Nanobody edits against the ribosomal processing protease Prp

An aspartate lies among the largely nonpolar side chains on one face of a β-sheet in Prp, a ribosomal processing cysteine protease from Bacillota. That face is the site for the nanobody studied here. The structures are computed rather than measured, so read every effect on binding as a prediction.

Target sequence: MISVAITKRNNQYYSILFDGHAGYDDAGYDIVCSAVSVLVLNTINSIEKFTDDAMTTEFVEEDGHIFTTFPESLSEKSQVLLDAMLLGLEEIQKQYGDEYISLLYKEV

Starting nanobody: DVQLQESGGGLVQAGGSLRLSCAASGSISDLILIGWWRQAPGKEREFVARIILGENINLADSVKGRFTISIDSAENTLALQMNRLKPEDTAVYYCFAVEESPYWGQGTQVTVSS

Predicted structure:
Amino acid sequence: MISVAITKRNNQYYSILFDGHAGYDDAGYDIVCSAVSVLVLNTINSIEKFTDDAMTTEFVEEDGHIFTTFPESLSEKSQVLLDAMLLGLEEIQKQYGDEYISLLYKEV
Amino acid sequence: DVQLQESGGGLVQAGGSLRLSCAASGSISDLILIGWWRQAPGKEREFVARIILGENINLADSVKGRFTISIDSAENTLALQMNRLKPEDTAVYYCFAVEESPYWGQGTQVTVSS
């Protein structure tokens, strides 16, 4: 199962945790894992390239986990990019089902 | 900043049980992720079990059905109950947490003898 945990603080994006396809070799999970990781990484790279927003990204245990935090206010560009990422992730979940991807949301 | 301290390691015979604990300096309920990784001599550190947002539990296939991960909110500790231990479970077990950044504990040795 691939998990993406998204947290918000004061109604603003605070963190994204991507928990990859660790210990699972099903071909369906490989496809979903690739799609999710491209969406997450493209969003992170776009925020870095197109905005000056503060952001930190860390990789834990050889790409098993990607953790990104936004310690300060986000520009409108970043908010749109993150909303677009969530739209894509929700469509992947709709298409493949909850056994392949879990989306977790929390206000922190 | 989160400080993590493991305890409960030791020597046990195959088929036995151990319970590991990880004490955190801040509230465990505020952590995005908390879990256990292990490293055997001469091997890479490997995933054992973790909890995301206090609710989403995952365990490595090699320990499913034998290990249980849980949070004790009253004691502010993470626990790993390890049952039916095998010699292959011999490793240093590390507590790991994510809040604003990742944090590692110092590790506790688990040795399972034949």

Numbering runs sequentially along each chain and follows no antibody scheme. At the start, the binder's Arg50 forms a salt bridge with that aspartate, the target's Asp19. Each variant is made from the current lead, initially the starting nanobody, and compared with it. Edited residues always belong to the binder, and the residues they touch belong to the target.

1. L53R replaces a CDR2 leucine that rests on the target's Ala5, Leu104 and Lys106. True or false: this variant is predicted to outperform the current lead. False, it is expected to bind far worse and is dropped. No reliable pose emerges, but a positive charge probably suits neither the nonpolar patch nor the neighboring lysine.

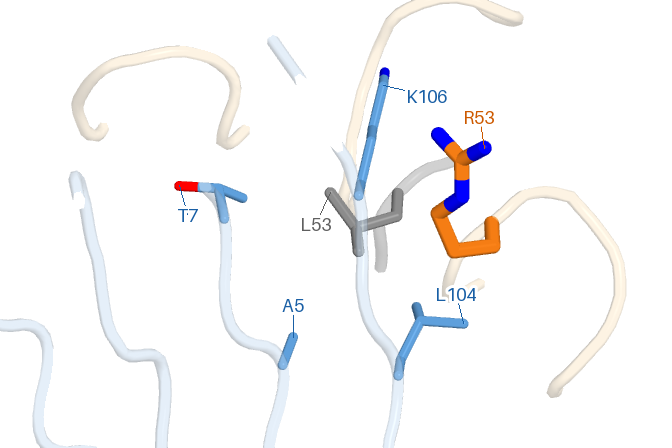
L53R beside Ala5, Thr7, Leu104 and Lys106, with the old side chain gray, the new one orange and target residues blue. The close-ups each come from a single predicted structure, whose polar contacts are dashed; the description keeps to bonds found in a majority of the models.

2. I32H/E100W changes a CDR1 isoleucine lying against Leu17 and Phe67, and a CDR3 glutamate that grazes Tyr14, Phe67 and Thr69. Does the variant outperform the current lead in predicted binding? No, it falls far short and is set aside. The modeled complex is too uncertain to read. A polar histidine on nonpolar partners or the bulk of tryptophan could be responsible.

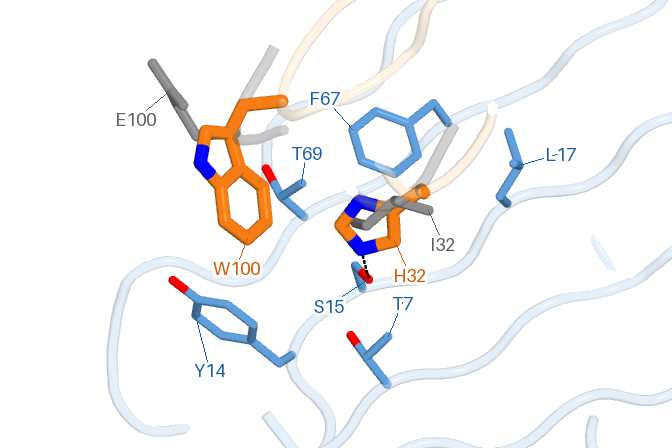
I32H/E100W near the target's Tyr14, Leu17, Phe67 and Thr69.

3. S29L/L53F alters a CDR1 serine that brushes Lys106 and the leucine on Ala5, Leu104 and Lys106. Is predicted binding increased, decreased or unchanged? Increased, and both edits carry forward. Phe53 keeps the leucine's partners and adds Thr7 and Tyr105, while Leu29 still only brushes Lys106. The binder's Ile52 loses its packing on Leu17 and Asp19. The ring's wider coverage is a plausible cause of the gain, though neither edit is tested alone.

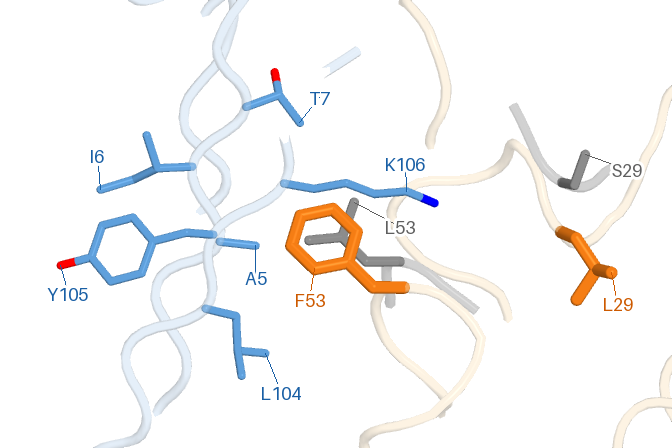
S29L/L53F near the target's Ala5, Thr7, Leu104, Tyr105 and Lys106.

4. In I32V/N56E/V98I, the outgoing Ile32 touches Thr7, Leu17 and Phe67, Asn56 in CDR2 touches Leu104, and Val98 in CDR3 touches Phe67. Can I order this without expecting to lose binding? Yes, predicted binding improves, and this becomes the current lead. Glu56 keeps Leu104, reaches Met1 and hydrogen-bonds to Ser3 and Ser102. Val32 gives up Thr7, Ile98 stays on Phe67, and the binder's Ile52 regains Leu17. A carboxylate pairs well with serine hydroxyls, which may help, but the credit belongs to the set.

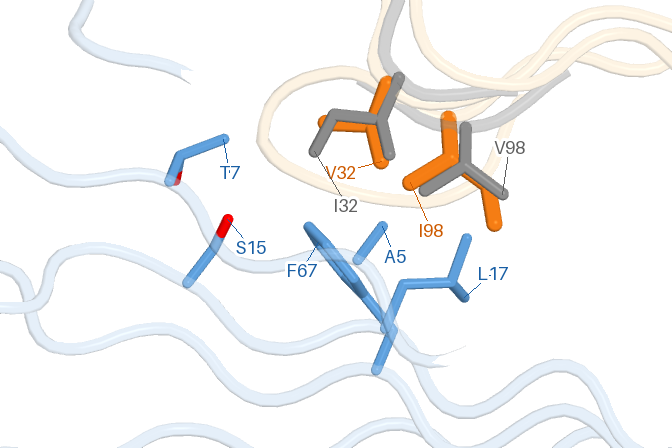
I32V and V98I near the target's Thr7, Leu17 and Phe67.

5. E99L/E100D/P102G reworks CDR3, where Glu99 skims Phe67, Glu100 skims Phe67 and Thr69, and Pro102 leans on the target's Glu58. True or false: the variant should bind better in the model. True, and all three edits are kept. Leu99 and Asp100 make only light contact, but the Gly102 backbone and the binder's Ser101 now hydrogen-bond to Glu58. Replacing proline frees a backbone NH, and losing Glu99 removes a negative charge facing an acidic target. Either could contribute.

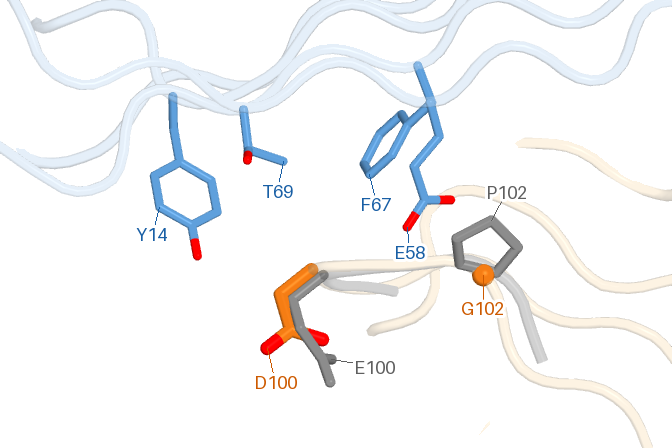
E100D and P102G near the target's Tyr14, Glu58, Phe67 and Thr69.

6. V32A/I52L changes the valine on Leu17 and Phe67, and the CDR2 isoleucine on Leu17, Asp19 and Leu104. Is the variant predicted to beat the current lead? No, it does worse and is discarded. Ala32 loses Leu17, and Leu52 only grazes the isoleucine's partners. The binder's Phe53 shifts onto Leu17 and off Tyr105. Looser packing around Leu17 is a likely cause, with either edit possibly to blame.

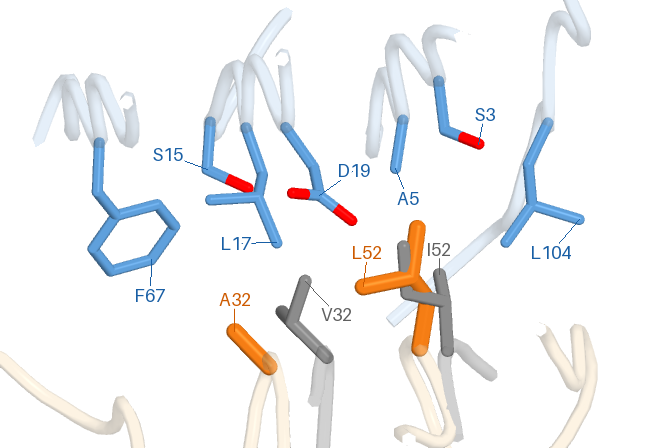
V32A/I52L near the target's Leu17, Asp19, Phe67 and Leu104.

7. E56K reverses the charge of the glutamate that touches Met1 and Leu104 and hydrogen-bonds to Ser3 and Ser102. How would you classify the predicted effect on binding? Decreased, so Glu56 stays. Lysine keeps the packing on Met1 and Leu104 but bonds to neither serine. This suggests that the carboxylate supplies something a long side chain alone cannot.

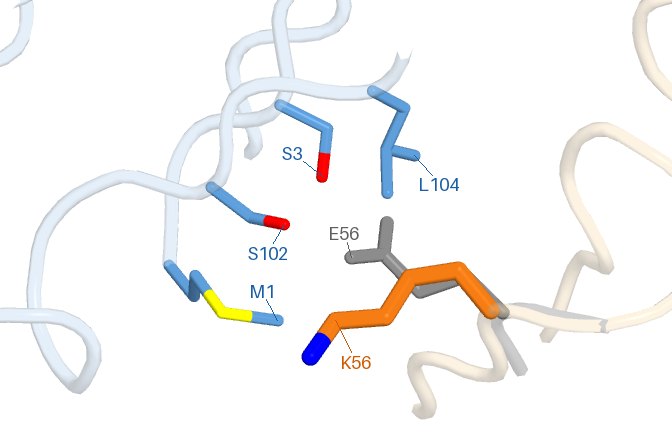
E56K beside the target's Met1, Ser3, Ser102 and Leu104.

8. N58A trims a CDR2 asparagine that just reaches the target's His21. Can I order it without a predicted loss of binding? Yes, binding is expected to improve, and the variant becomes the current lead. Ala58 has no lasting target contact, but the binder's framework Trp37 now meets His21, while its Val32 leaves Phe67. Removing a poorly used polar group may let the framework settle closer.

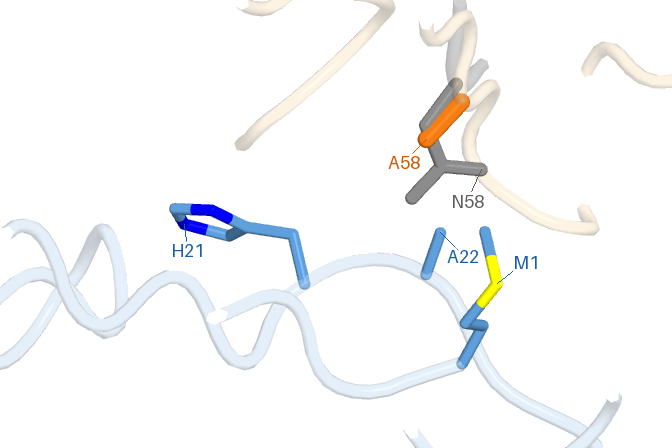
N58A near the target's Met1, His21 and Ala22.

9. F53S/S101G removes the ring spanning Ala5, Thr7, Leu104, Tyr105 and Lys106, along with the hydroxyl bonded to the target's Glu58. True or false: predicted binding beats that of the current lead. False, it is far weaker, and neither edit is kept. Ser53 hardly reaches the patch, Gly101 makes no hydrogen bond, and the binder's Ile98 loses Leu17. Uncovering so much nonpolar surface is probably costly, although the two edits are not separated here.

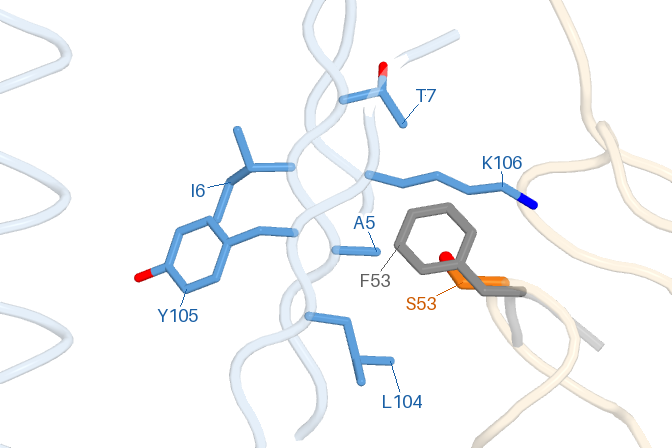
F53S near the target's Ala5, Thr7, Leu104, Tyr105 and Lys106.

10. I52M swaps out the branched side chain on Leu17, Asp19 and Leu104. Does this variant outperform the current lead in the model? No, it underperforms, and Ile52 stays. Methionine keeps those partners and adds Ser3 and Ala5, so the contacts do not explain the drop. Isoleucine's compact, less flexible shape may simply fit better.

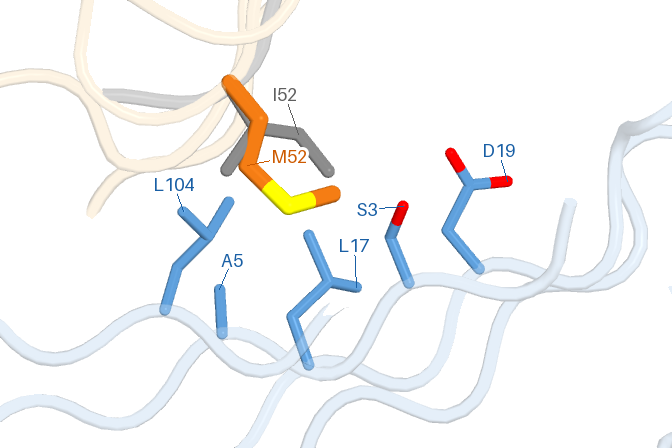
I52M among the target's Ser3, Ala5, Leu17, Asp19 and Leu104.

11. S101R replaces the CDR3 serine that hydrogen-bonds to the target's Glu58. Is computed binding increased, decreased or unchanged? Essentially unchanged, so the current lead stands. Arg101 only skims Glu58 and Phe67 and forms no salt bridge. The binder's Val32 regains Phe67 as its Ile98 loses Leu17. The serine's hydrogen bond appears dispensable, or its loss is offset.

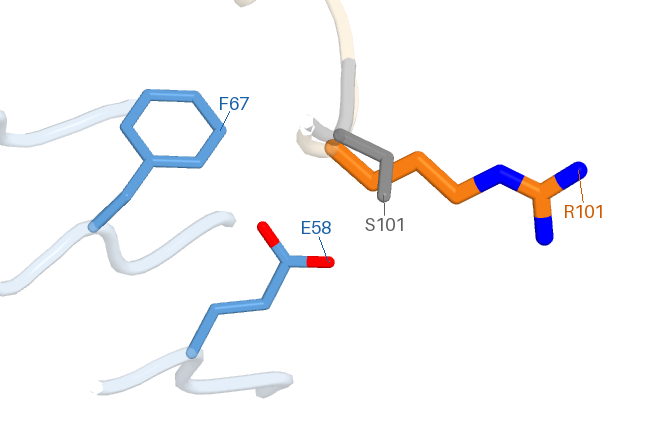
S101R beside the target's Glu58 and Phe67.

12. F53M/A58M changes the phenylalanine on Ala5, Thr7, Leu104, Tyr105 and Lys106, and an alanine with no steady partner. Can I order this and expect binding to hold? No, predicted binding drops, and the variant is left behind. Met53 misses Thr7. Met58 reaches Met1 and His21, while the binder's Trp37 loses His21. Thinner coverage at 53 or a displaced tryptophan could account for the loss.

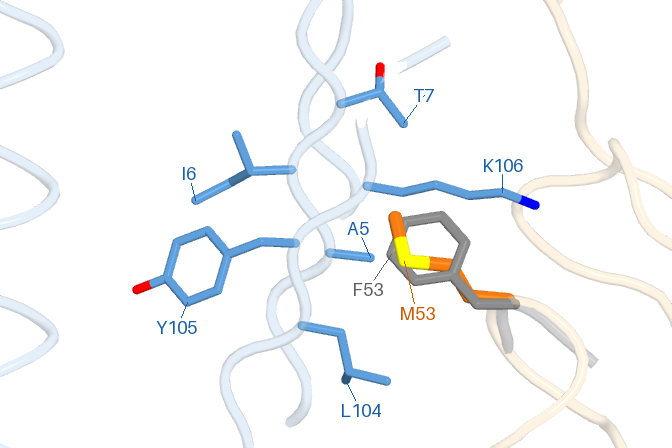
F53M near the target's Ala5, Thr7, Leu104, Tyr105 and Lys106.

13. V32M/L59I/L99V alters the valine on Leu17, a CDR2 leucine grazing Ala22 and a CDR3 leucine grazing Phe67. True or false: this variant is expected to bind better. False, it is predicted to bind much worse and is not kept. Met32 spreads over Ala5, Thr7, Leu17 and Phe67, Ile59 drifts out of contact, and Val99 still grazes Phe67. These contacts give no clear cause, though crowding at 32 or altered loop shapes are possible.

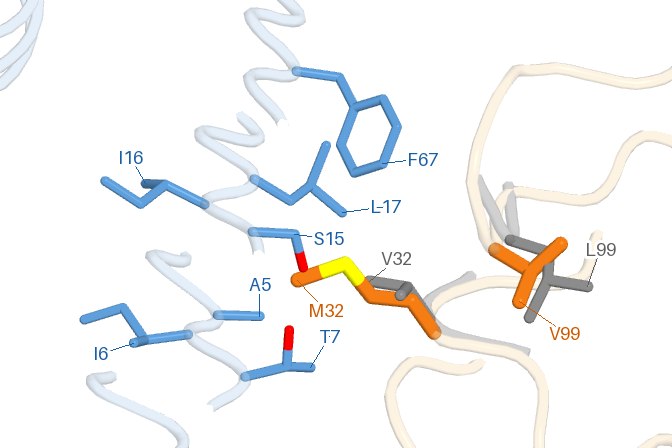
V32M and L99V near the target's Ala5, Thr7, Leu17 and Phe67.

14. I52H puts an imidazole where isoleucine meets Leu17, Asp19 and Leu104. Does it improve on the current lead in predicted binding? No, it is far worse, and isoleucine remains. His52 keeps those partners and hydrogen-bonds to Asp19, but the binder's Trp37 loses His21 and its Phe53 loses Tyr105. The new bond apparently cannot repay the cost of fitting a polar ring between two leucines.

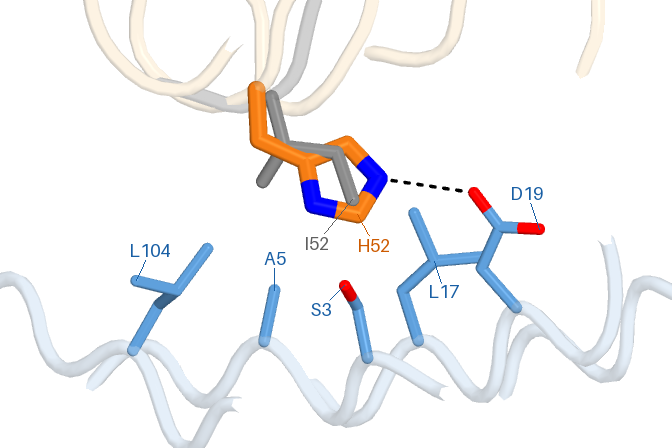
I52H among the target's Leu17, Asp19 and Leu104.

15. F53Y adds a hydroxyl to the ring lying on Ala5, Thr7, Leu104, Tyr105 and Lys106. Does predicted binding rise, fall or hold? It falls sharply, so Phe53 stays. Tyr53 hydrogen-bonds to Ser15 but leaves Tyr105. The binder's Ile52 and Glu56 both lose Leu104, and its Leu29 loses a backbone hydrogen bond to Lys106. Accommodating the hydroxyl seems to shift the loops, at a cost that a new salt bridge from the binder's Glu55 to Lys106 does not cover.

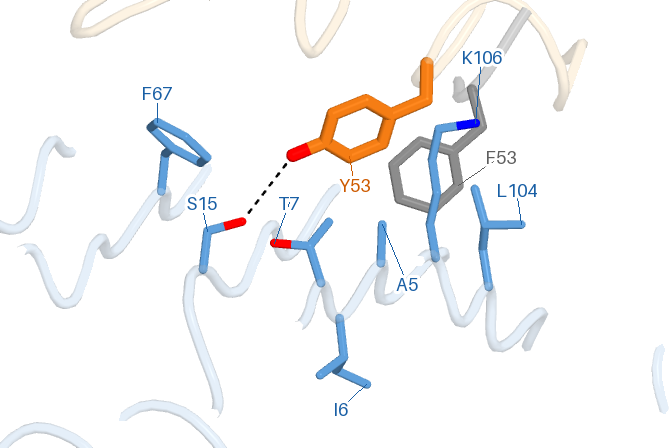
F53Y near the target's Ala5, Thr7, Ser15, Leu104 and Lys106.

16. F53W/E56M/L59N replaces that same phenylalanine, the glutamate bonded to Ser3 and Ser102, and the leucine grazing Ala22. Can I order it without a predicted penalty? No, modeled binding drops steeply, and the edits are discarded. Trp53 reaches Val108 but leaves Ala5 and Tyr105, Met56 bonds to neither serine, and Asn59 has no steady partner. An oversized ring and the missing hydrogen bonds may both contribute.

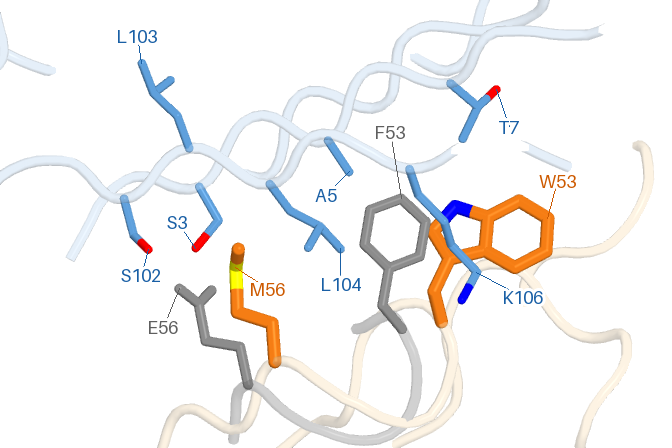
F53W and E56M near the target's Ser3, Ala5, Thr7, Ser102, Leu104 and Lys106.

17. F53W/E56N/L99I changes the ring on the patch around Ala5 and Leu104, the serine-bonded glutamate and the leucine grazing Phe67. True or false: the variant would outperform the current lead in the model. False, it does far worse and is not adopted. Trp53 keeps phenylalanine's partners and adds Ile6, Asn56 retains only Leu104, and Ile99 hardly touches Phe67. Both tryptophan variants lose the serine hydrogen bonds and the binder's Leu29 backbone bond to Lys106, so the ring cannot be blamed alone.

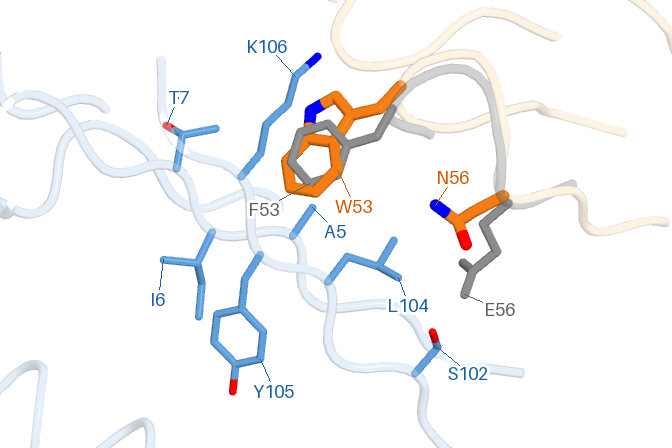
F53W and E56N near the target's Ala5, Ile6, Thr7, Ser102, Leu104 and Lys106.

The best design overall is variant 8, which carries S29L/I32V/L53F/N56E/N58A/V98I/E99L/E100D/P102G. It is predicted to bind far better than the starting nanobody, and its interface is modeled with confidence.

Final nanobody: DVQLQESGGGLVQAGGSLRLSCAASGSILDLVLIGWWRQAPGKEREFVARIIFGEEIALADSVKGRFTISIDSAENTLALQMNRLKPEDTAVYYCFAILDSGYWGQGTQVTVSS

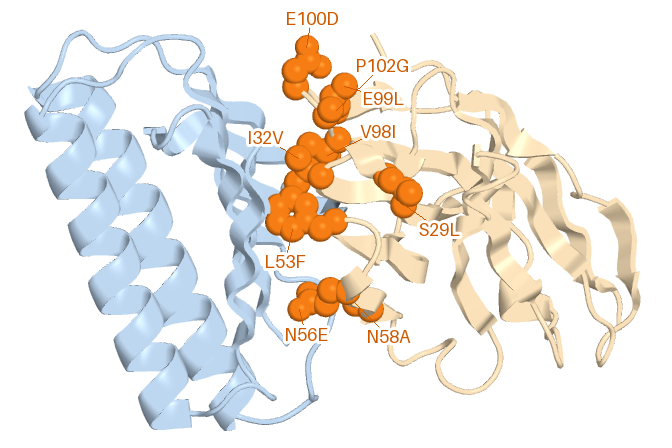
The final complex, with the target pale blue, the binder pale orange and side chains that differ from the start as orange spheres.

The predictions favor closely fitted nonpolar side chains on the target's sheet, with CDR2 carrying much of the interface. Binder position 53 does best with phenylalanine, spanning Ala5, Thr7 and Leu104 through Lys106, and position 52 with isoleucine against Leu17, Asp19 and Leu104. The binder's Val32, Leu33 and Ile98 complete the packing on Leu17, with Ile98 also meeting Phe67. A small residue at binder position 58 is favored, apparently leaving its Trp37 room to reach the target's His21.

Polar contacts surround this packing. The models favor glutamate at binder position 56 for the target's Ser3 and Ser102. They also retain the binder's Arg50 against Asp19 and its Gly102 backbone against the target's Glu58, though neither is tested alone, and position 101 tolerates arginine as well as serine. The predictions argue against positive charge at 53 or 56, against polar rings at 52 or 53, and against assuming that a longer side chain or an extra hydrogen bond will help when it disturbs its neighbors.